Fitting a nanobody to a DUF4189 domain-containing protein

How does one binder satisfy greasy, polar and charged groups at once? This site on a DUF4189 domain-containing protein from Hyphomicrobiales mixes leucine, methionine and aromatic rings with serines, an aspartate and arginines. Covering nonpolar surface generally pays, while burying a polar group without a partner carries a cost.

Target: MIAAALMAMGTTAALAESPSFCNQYASKAVHDARQARSNPRCNTNLHAGVFSTDFNVHYNWCLRVDRNRAYAGTDQREGHLRRCSVASGPGRPGGPVSAVTPPPEVTGSCRGVYIRHFTRPGPRALALGPGGCSSQYGRGSVDQAVSMALMACGRIARGPCRILETRGR

Starting nanobody: EVQLVESGGGVVQPGGSLRLSCAASGFTSNILFTYWYRQAAGIERELIASIYGSGSTSYVDSVKGRFTISRDNSENTMYLQMNSLRAEDTGLYYCATFYRRGEWAYPVWGQGTLVTVSS

Computed backbone of the complex, before any changes:
């Protein structure tokens, strides 16, 4: 049990979450923020920090807080999206898929990949780069899905990629 | 600039063992994930083992129970312990990682180390 020494960054880091957890947290936060900003019904009264689309804002904040505070941040964004979506009817054909709108940076064939991604089982991850994307799903863990999505995306885009969405089970 | 260098490849008899090392240098940021890939002649590289930031690991079925991936963060070195080697394990073995800057992940590959399993 030696991993604790790698987490010590100073007095405020005593309750810091792991880099792996915070990567997943920040990816989800940016995704939810982009969903809120892309939907006119949701793009109102957004707290600038909570709905930041800057991955590092969420990642660095996550490293400074405990898991309960991180979950509260996620719940706040998800709660906002539930309230503004007004999708009261359960499951029309393509329901969850049709409620998911790709943000503007998702272009070309990746728009279809984006929409289909949300129909896939977790653990899953979606990666996007300048010239391509990758959806990985039904994996052994979110970490596995993220790593596979980034590797596949990097080959297709021939460059760096970033995670747009993850989900556990 | 992050560089990965594999070592520890060689010739071994079936049933034997090898330990591959992947030394990382030039680190100024956290490594997110570390992978071992292998490439047999004429085939695309295949992912065989992963170790994640959480410390959790995963393996493809063909190596599960025989190979163990690990890392030593104090020496910036990742390992692949290979036991019960078979002829089909012959190939070039690559380590790979992602170097993160902001929200972007940049893939980094080693040059590979050759493993030959033959009698």
């Amino acid at each position: 049990m030696i991993a604790a020494a790698l987490m010590a960054m100073g007095t405020t880091a005593a309750l810091a979450e792991s880099p792996s957890f915070c990567n997943q947290y920040a990816s989800k936060a940016v995704h939810d923020a982009r969903q809120a900003r892309s939907n006119p019904r949701c793009n109102t009264n957004l707290h600038a920090g909570v709905f930041s689309t800057d991955f590092n804002v969420h990642y660095n904040w996550c490293l400074r807080v405990d898991r309960n505070r991180a979950y509260a941040g996620t719940d706040q964004r998800e709660g906002h999206l539930r309230r503004c979506s007004v999708a009261s009817g359960p499951g029309r054909p393509g329901g969850p898929v049709s409620a998911v709108t790709p943000p503007p940076e998702v272009t070309g064939s990746c728009r279809g990949v984006y929409i289909r991604h949300f129909t896939r089982p977790g653990p899953r991850a979606l990666a996007l780069g300048p010239g391509g994307c990758s959806s990985q799903y039904g994996r052994g863990s979110v970490d596995q899905a993220v790593s596979m999505a980034l590797m596949a995306c990097g080959r297709i885009a021939r460059g760096p990629c970033r995670i747009l969405e993850t989900r556990g089970r | 600039e992050v560089q990965l260098v594999e070592s520890g490849g060689g010739v071994v008899q079936p049933g034997g063992s090898l330990r591959l090392s992947c030394a990382a240098s030039g680190f100024t940021s956290n490594i997110l994930f570390t992978y071992w890939y292998r490439q047999a002649a004429g085939i695309e590289r295949e992912l065989i083992a992963s170790i994640y930031g959480s410390g959790s690991t995963s393996y493809v079925d063909s190596v599960k129970g025989r190979f163990t991936i690990s890392r030593d963060n104090s020496e910036n070195t990742m390992y692949l312990q290979m036991n019960s080697l078979r002829a089909e394990d012959t190939g070039l073995y690559y380590c790979a990682t992602f170097y993160r800057r902001g929200e972007w992940a940049y893939p980094v590959w080693g040059q590979g180390t050759l493993v030959t399993v033959s009698s």

Every structure and outcome here is a model's prediction, not an experimental result. Numbering runs sequentially along each chain, with no antibody scheme. All swaps are in the binder, and each mutant is made from and compared with the working design, the best so far.

Problem: After S58A/E103R/P107L, does the binder bind more or less avidly?

Solution: Less avidly, the model predicts. In the starting CDR3 loop, Glu103 forms salt bridges with target Arg34 and Arg162, while binder Ser58 and Pro107 make little contact. The mutant cannot be placed reliably, and no single swap can be blamed.

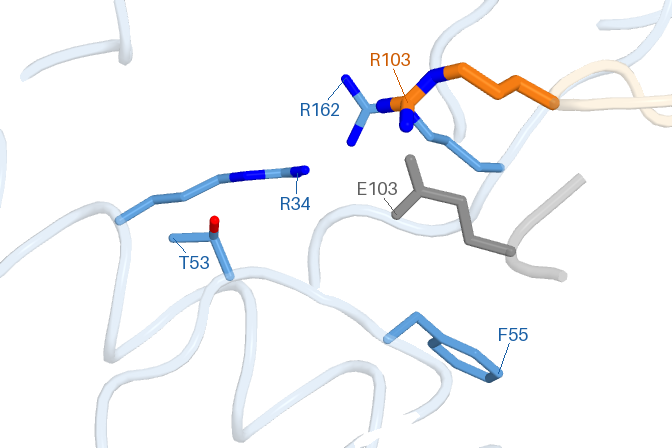
E103R overlaid on the earlier pose, with the old side chain gray, the new one orange, and target Arg34, Phe55 and Arg162 blue. Dashes in these pictures mark polar contacts in a single prediction; the description keeps to bonds found in a majority of the models.

Problem: What does F33V/S58H/W104Q do to affinity?

Solution: It lowers predicted affinity. Binder Phe33 lies against target Val146 and Ser147, and Trp104 covers the target's Pro160 to Arg162. Removing both rings may cost packing, but no dependable pose emerges to confirm it.

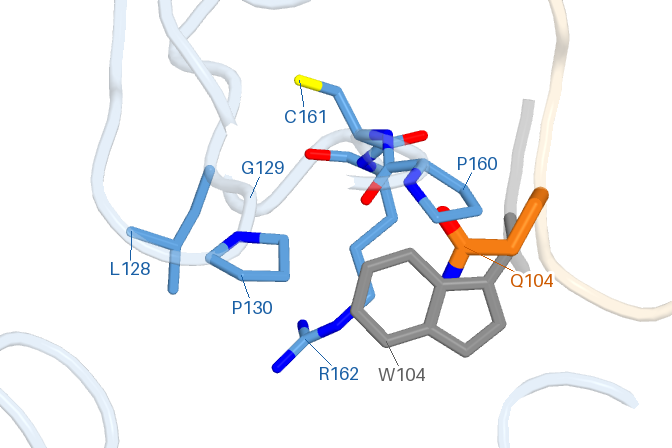
W104Q beside target Pro130, Pro160, Cys161 and Arg162.

Problem: Does F33K/S54T/E103Y render the binder less effective?

Solution: Yes, it is predicted to bind less effectively. The swaps alter Phe33, the salt-bridging Glu103, and Ser54, which hydrogen-bonds to target Asp143. The new contacts are uncertain, and the effects cannot be separated.

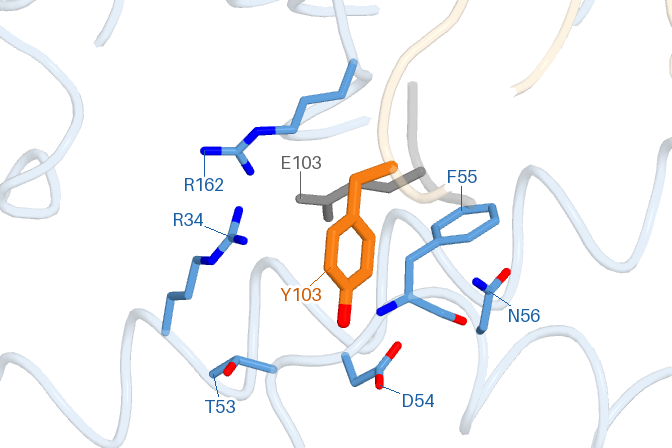
E103Y overlaid on the earlier pose, near target Arg34, Phe55 and Arg162.

Problem: Is E103R alone worse at binding than the working design?

Solution: Yes, it is computed to be worse. An acid paired with target Arg34 and Arg162 becomes a positive side chain, and the model finds no convincing placement. Repulsion between like charges is a likely reason.

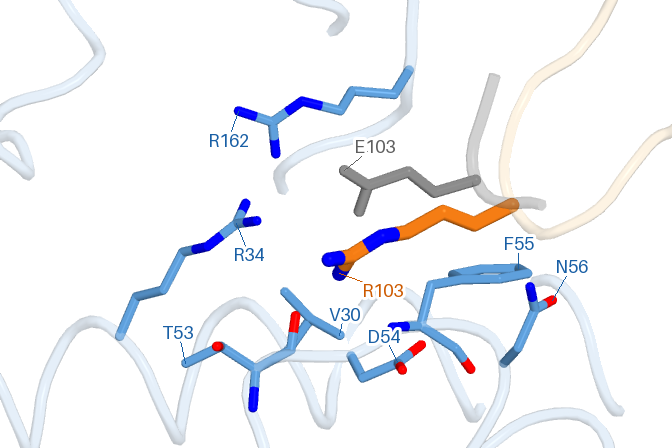
E103R overlaid on the earlier pose, among target Val30, Arg34, Phe55 and Arg162.

Problem: After F98H, does the binder bind more or less avidly?

Solution: Far more avidly, by prediction, and this becomes the working design. In CDR3, His98 rests on the target's helical Leu150 and Met151, just as Phe98 does, so these contacts do not explain the gain. Elsewhere, binder Leu32 gains target Pro19 and Asn23, and Phe33 gains target Ser20. Perhaps the smaller, more polar ring lets CDR1 settle closer.

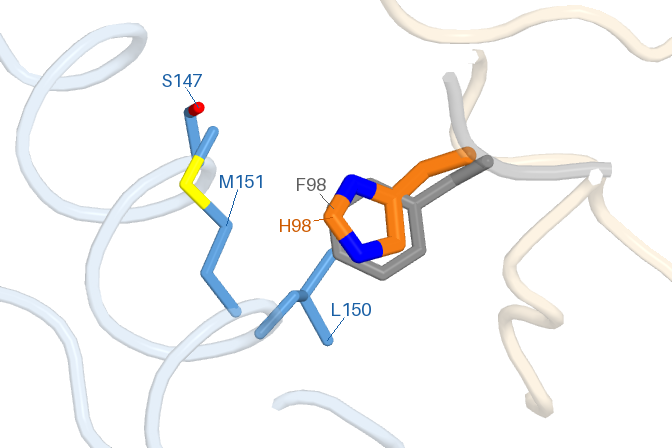
F98H beside target Ser147, Leu150 and Met151.

Problem: What does S29R/L32R/Y106N do to affinity?

Solution: It sharply lowers modelled affinity. Beforehand, Ser29 grazes target Pro19, Leu32 meets target Pro19 and Asn23, and Tyr106 leans on target Pro160. Added charge and lost nonpolar packing could both matter, though the mutant has no trustworthy pose.

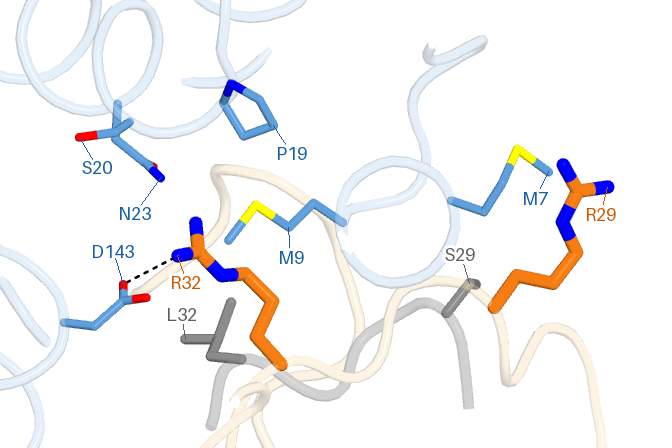
L32R and S29R near target Pro19, Ser20 and Asn23.

Problem: Does G53S render the binder less effective?

Solution: No, predicted binding is about equal. Gly53 in CDR2 only skims the target, whereas serine touches target Pro19 and hydrogen-bonds to Ser20. Binder Tyr37 gains target Met151, but Tyr35 loses its hydrogen bond to target Ser147, so the changes may cancel. Glycine stays.

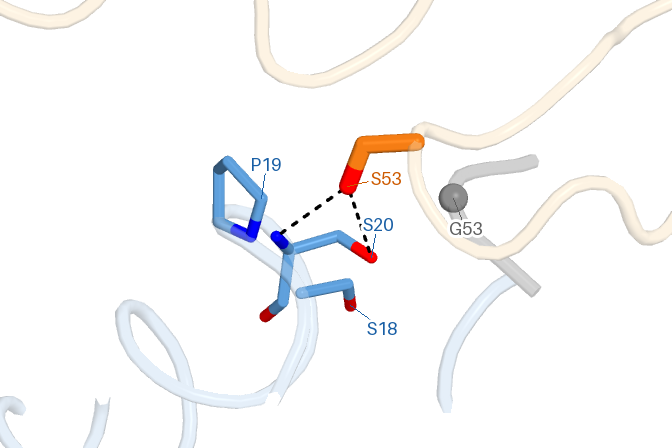
G53S beside target Ser18, Pro19 and Ser20.

Problem: Is F33V/G53S/H98F worse at binding than the working design?

Solution: Yes, far worse in the model. The binder shifts, and neither Val33 nor Ser53 holds a steady contact, although Phe98 still meets target Leu150 and Met151. Undoing the helpful F98H is a reasonable suspect, but this mutant does not isolate it.

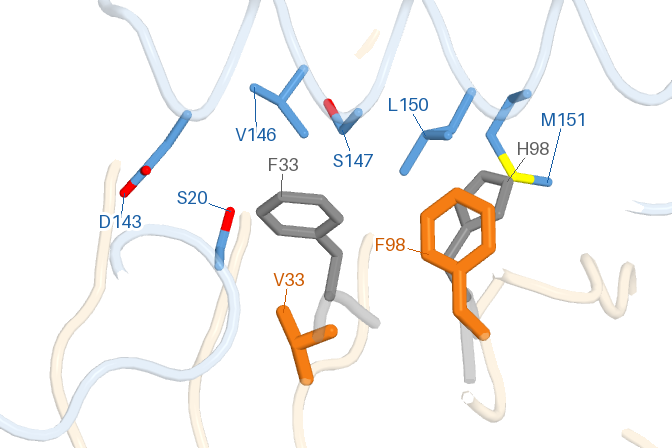
H98F and F33V with target Val146, Ser147, Leu150 and Met151.

Problem: After F33V/Y52F/P107L, does the binder bind more or less avidly?

Solution: More avidly, the prediction says, and all three swaps join the working design. Val33 keeps only target Ser147 from the wider reach of Phe33. Phe52 retains target Asp143 and Gln144 but leaves Ser147. Leu107 reaches target Met151, a good nonpolar match, where proline has no steady partner. Binder Asn30 and Ser54 gain hydrogen bonds to target Tyr59 and Asp143, while Tyr35 loses its bond to target Ser147. The credit belongs to the set.

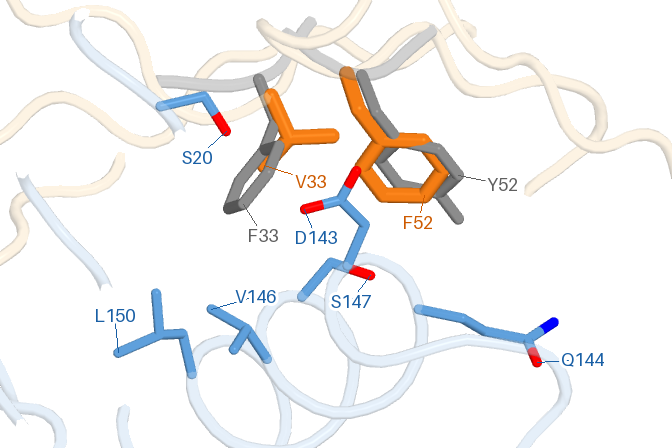
F33V and Y52F with target Asp143, Gln144, Val146 and Ser147.

Problem: What does S58F do to affinity?

Solution: It lowers computed affinity. Ser58 in CDR2 hardly reaches target Gln144, whereas phenylalanine presses against it, and binder Asn30 loses its hydrogen bond to target Tyr59. A greasy ring may be a poor partner for that polar amide from this position.

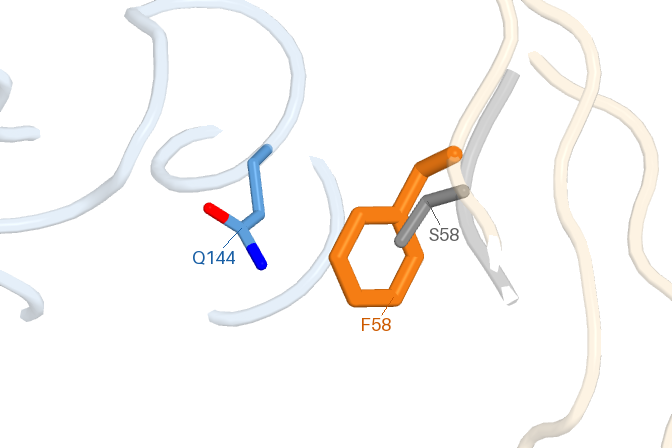
S58F beside target Gln144.

Problem: Does F52L render the binder less effective?

Solution: Yes, it is expected to bind far less effectively. Leucine keeps target Asp143 but loses Gln144. The binder shifts, and its Asn30 and Arg100 lose hydrogen bonds to target Tyr59 and Asn56. A flat ring seems to seat CDR2 on this helix better than a branched chain does.

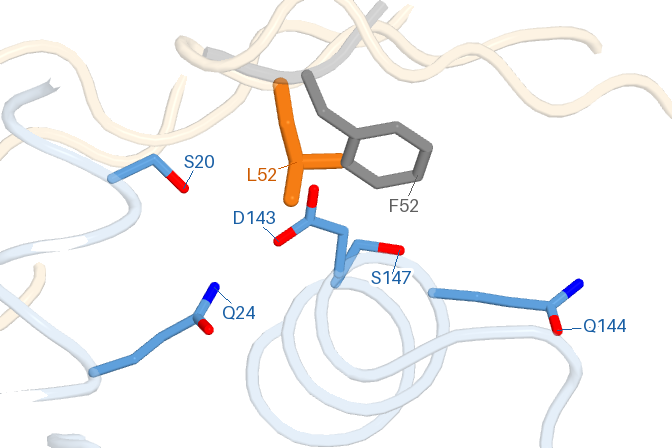
F52L with target Asp143, Gln144 and Ser147.

Problem: Is L32H/F52Y/E103W worse at binding than the working design?

Solution: Yes, it is predicted to be far worse. Leu32, which touches target Asn23, becomes more polar, and bulky tryptophan replaces the acid beside target Arg34 and Arg162. Tyr52 is accommodated in earlier designs, which casts suspicion on the other swaps, but without a credible pose the cause stays open.

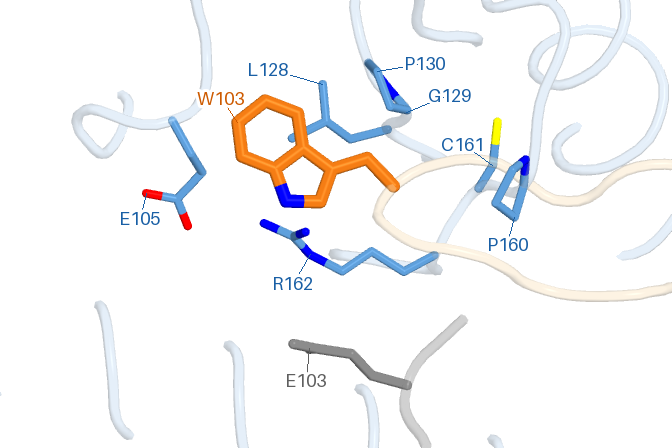
E103W overlaid on the earlier pose, near target Pro130, Pro160 and Arg162.

Problem: After F52Y/G53R/L107P, does the binder bind more or less avidly?

Solution: Far less avidly, according to the model. The leucine on target Met151 is removed, and a long arginine replaces glycine close to target Ser20. Lost packing and crowding are both plausible, though the mutant's placement is unresolved.

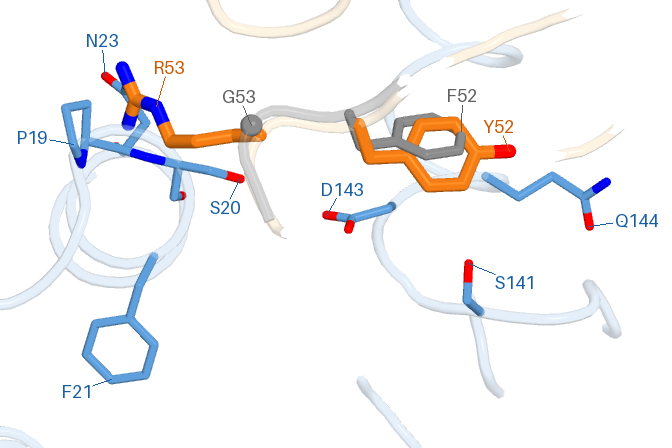
F52Y and G53R overlaid on the earlier pose, near target Ser20, Asp143 and Gln144.

Problem: What does W104Y do to affinity?

Solution: It lowers predicted affinity. Tyrosine preserves this CDR3 position's contacts with target Pro160, Cys161 and Arg162, but no longer reaches Pro130. Tryptophan's larger ring system probably spans the patch better.

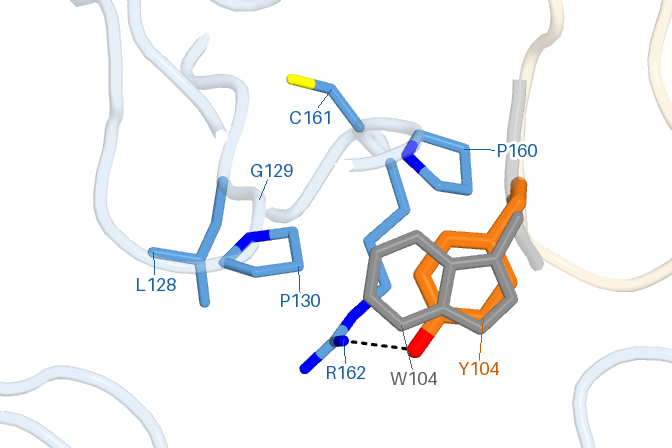
W104Y beside target Pro130, Pro160, Cys161 and Arg162.

Problem: Does F52N render the binder less effective?

Solution: Yes, modelled binding is far weaker. The binder adopts a different pose, with Asn52 leaving target Asp143 and Gln144 to hydrogen-bond with Ser147 and touch Met151. As with leucine, losing the ring appears to unseat it.

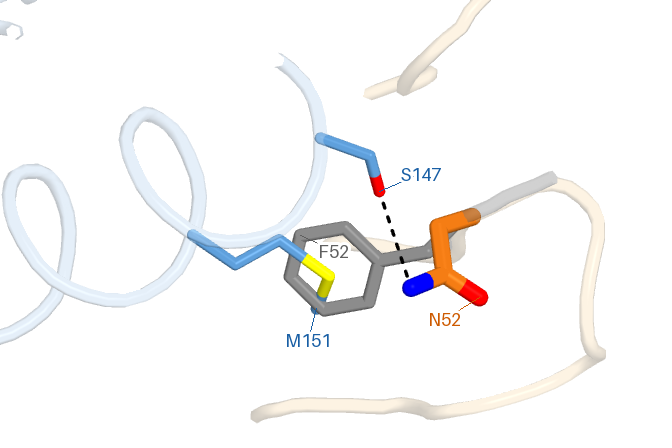
F52N with target Ser147 and Met151, the old binder overlaid on the new pose.

Problem: Is E103T worse at binding than the working design?

Solution: No, it is predicted to be roughly equivalent. Threonine gives up the salt bridges but still touches target Phe55. Binder Leu32 gains a backbone hydrogen bond to target Ser20, and Arg100 trades its bond to target Asn56 for one to Tyr59. The salt bridges therefore look replaceable, though Glu103 stays.

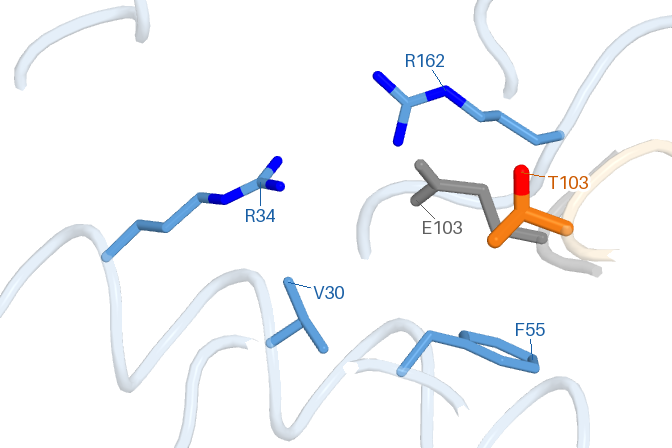
E103T with target Val30, Arg34, Phe55 and Arg162.

The best design overall carries F33V/Y52F/F98H/P107L and is predicted to bind far better than the start.

Final nanobody: EVQLVESGGGVVQPGGSLRLSCAASGFTSNILVTYWYRQAAGIERELIASIFGSGSTSYVDSVKGRFTISRDNSENTMYLQMNSLRAEDTGLYYCATHYRRGEWAYLVWGQGTLVTVSS

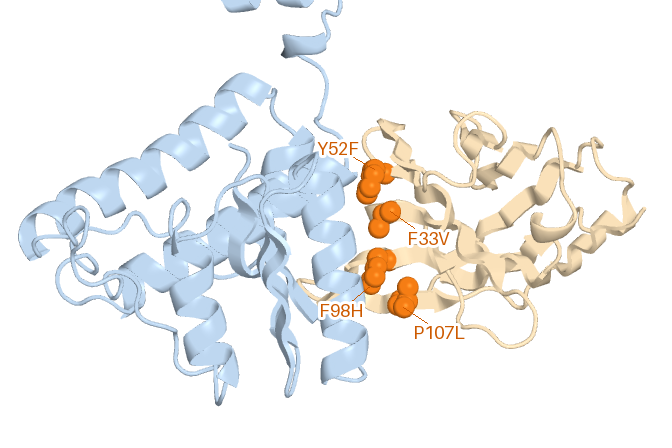
The final complex, with the target pale blue, the binder pale orange, and side chains that differ from the start as orange spheres.

The predictions favor a binder that covers the target helix from Asp143 to Met151. That means histidine at binder position 98, the clearest single gain, and an aromatic ring at 52, with Ser54 bonding to target Asp143. Binder Tyr35, Tyr37 and Leu107 gather around target Met151, although Val33, Phe52 and Leu107 are supported as an improvement only together. On the target's Pro160 to Arg162 stretch, the model prefers tryptophan at binder position 104, alongside a backbone hydrogen bond from Ala105 to target Cys161. Binder Arg100 covers target Phe55 and Tyr59.

At binder position 103, glutamate or threonine serves, while arginine facing the target's arginines is disfavored. The predictions also argue against leucine or asparagine at 52, phenylalanine at 58 and a smaller ring at 104. They do not reward every added contact, so judge each swap by what happens across the whole interface.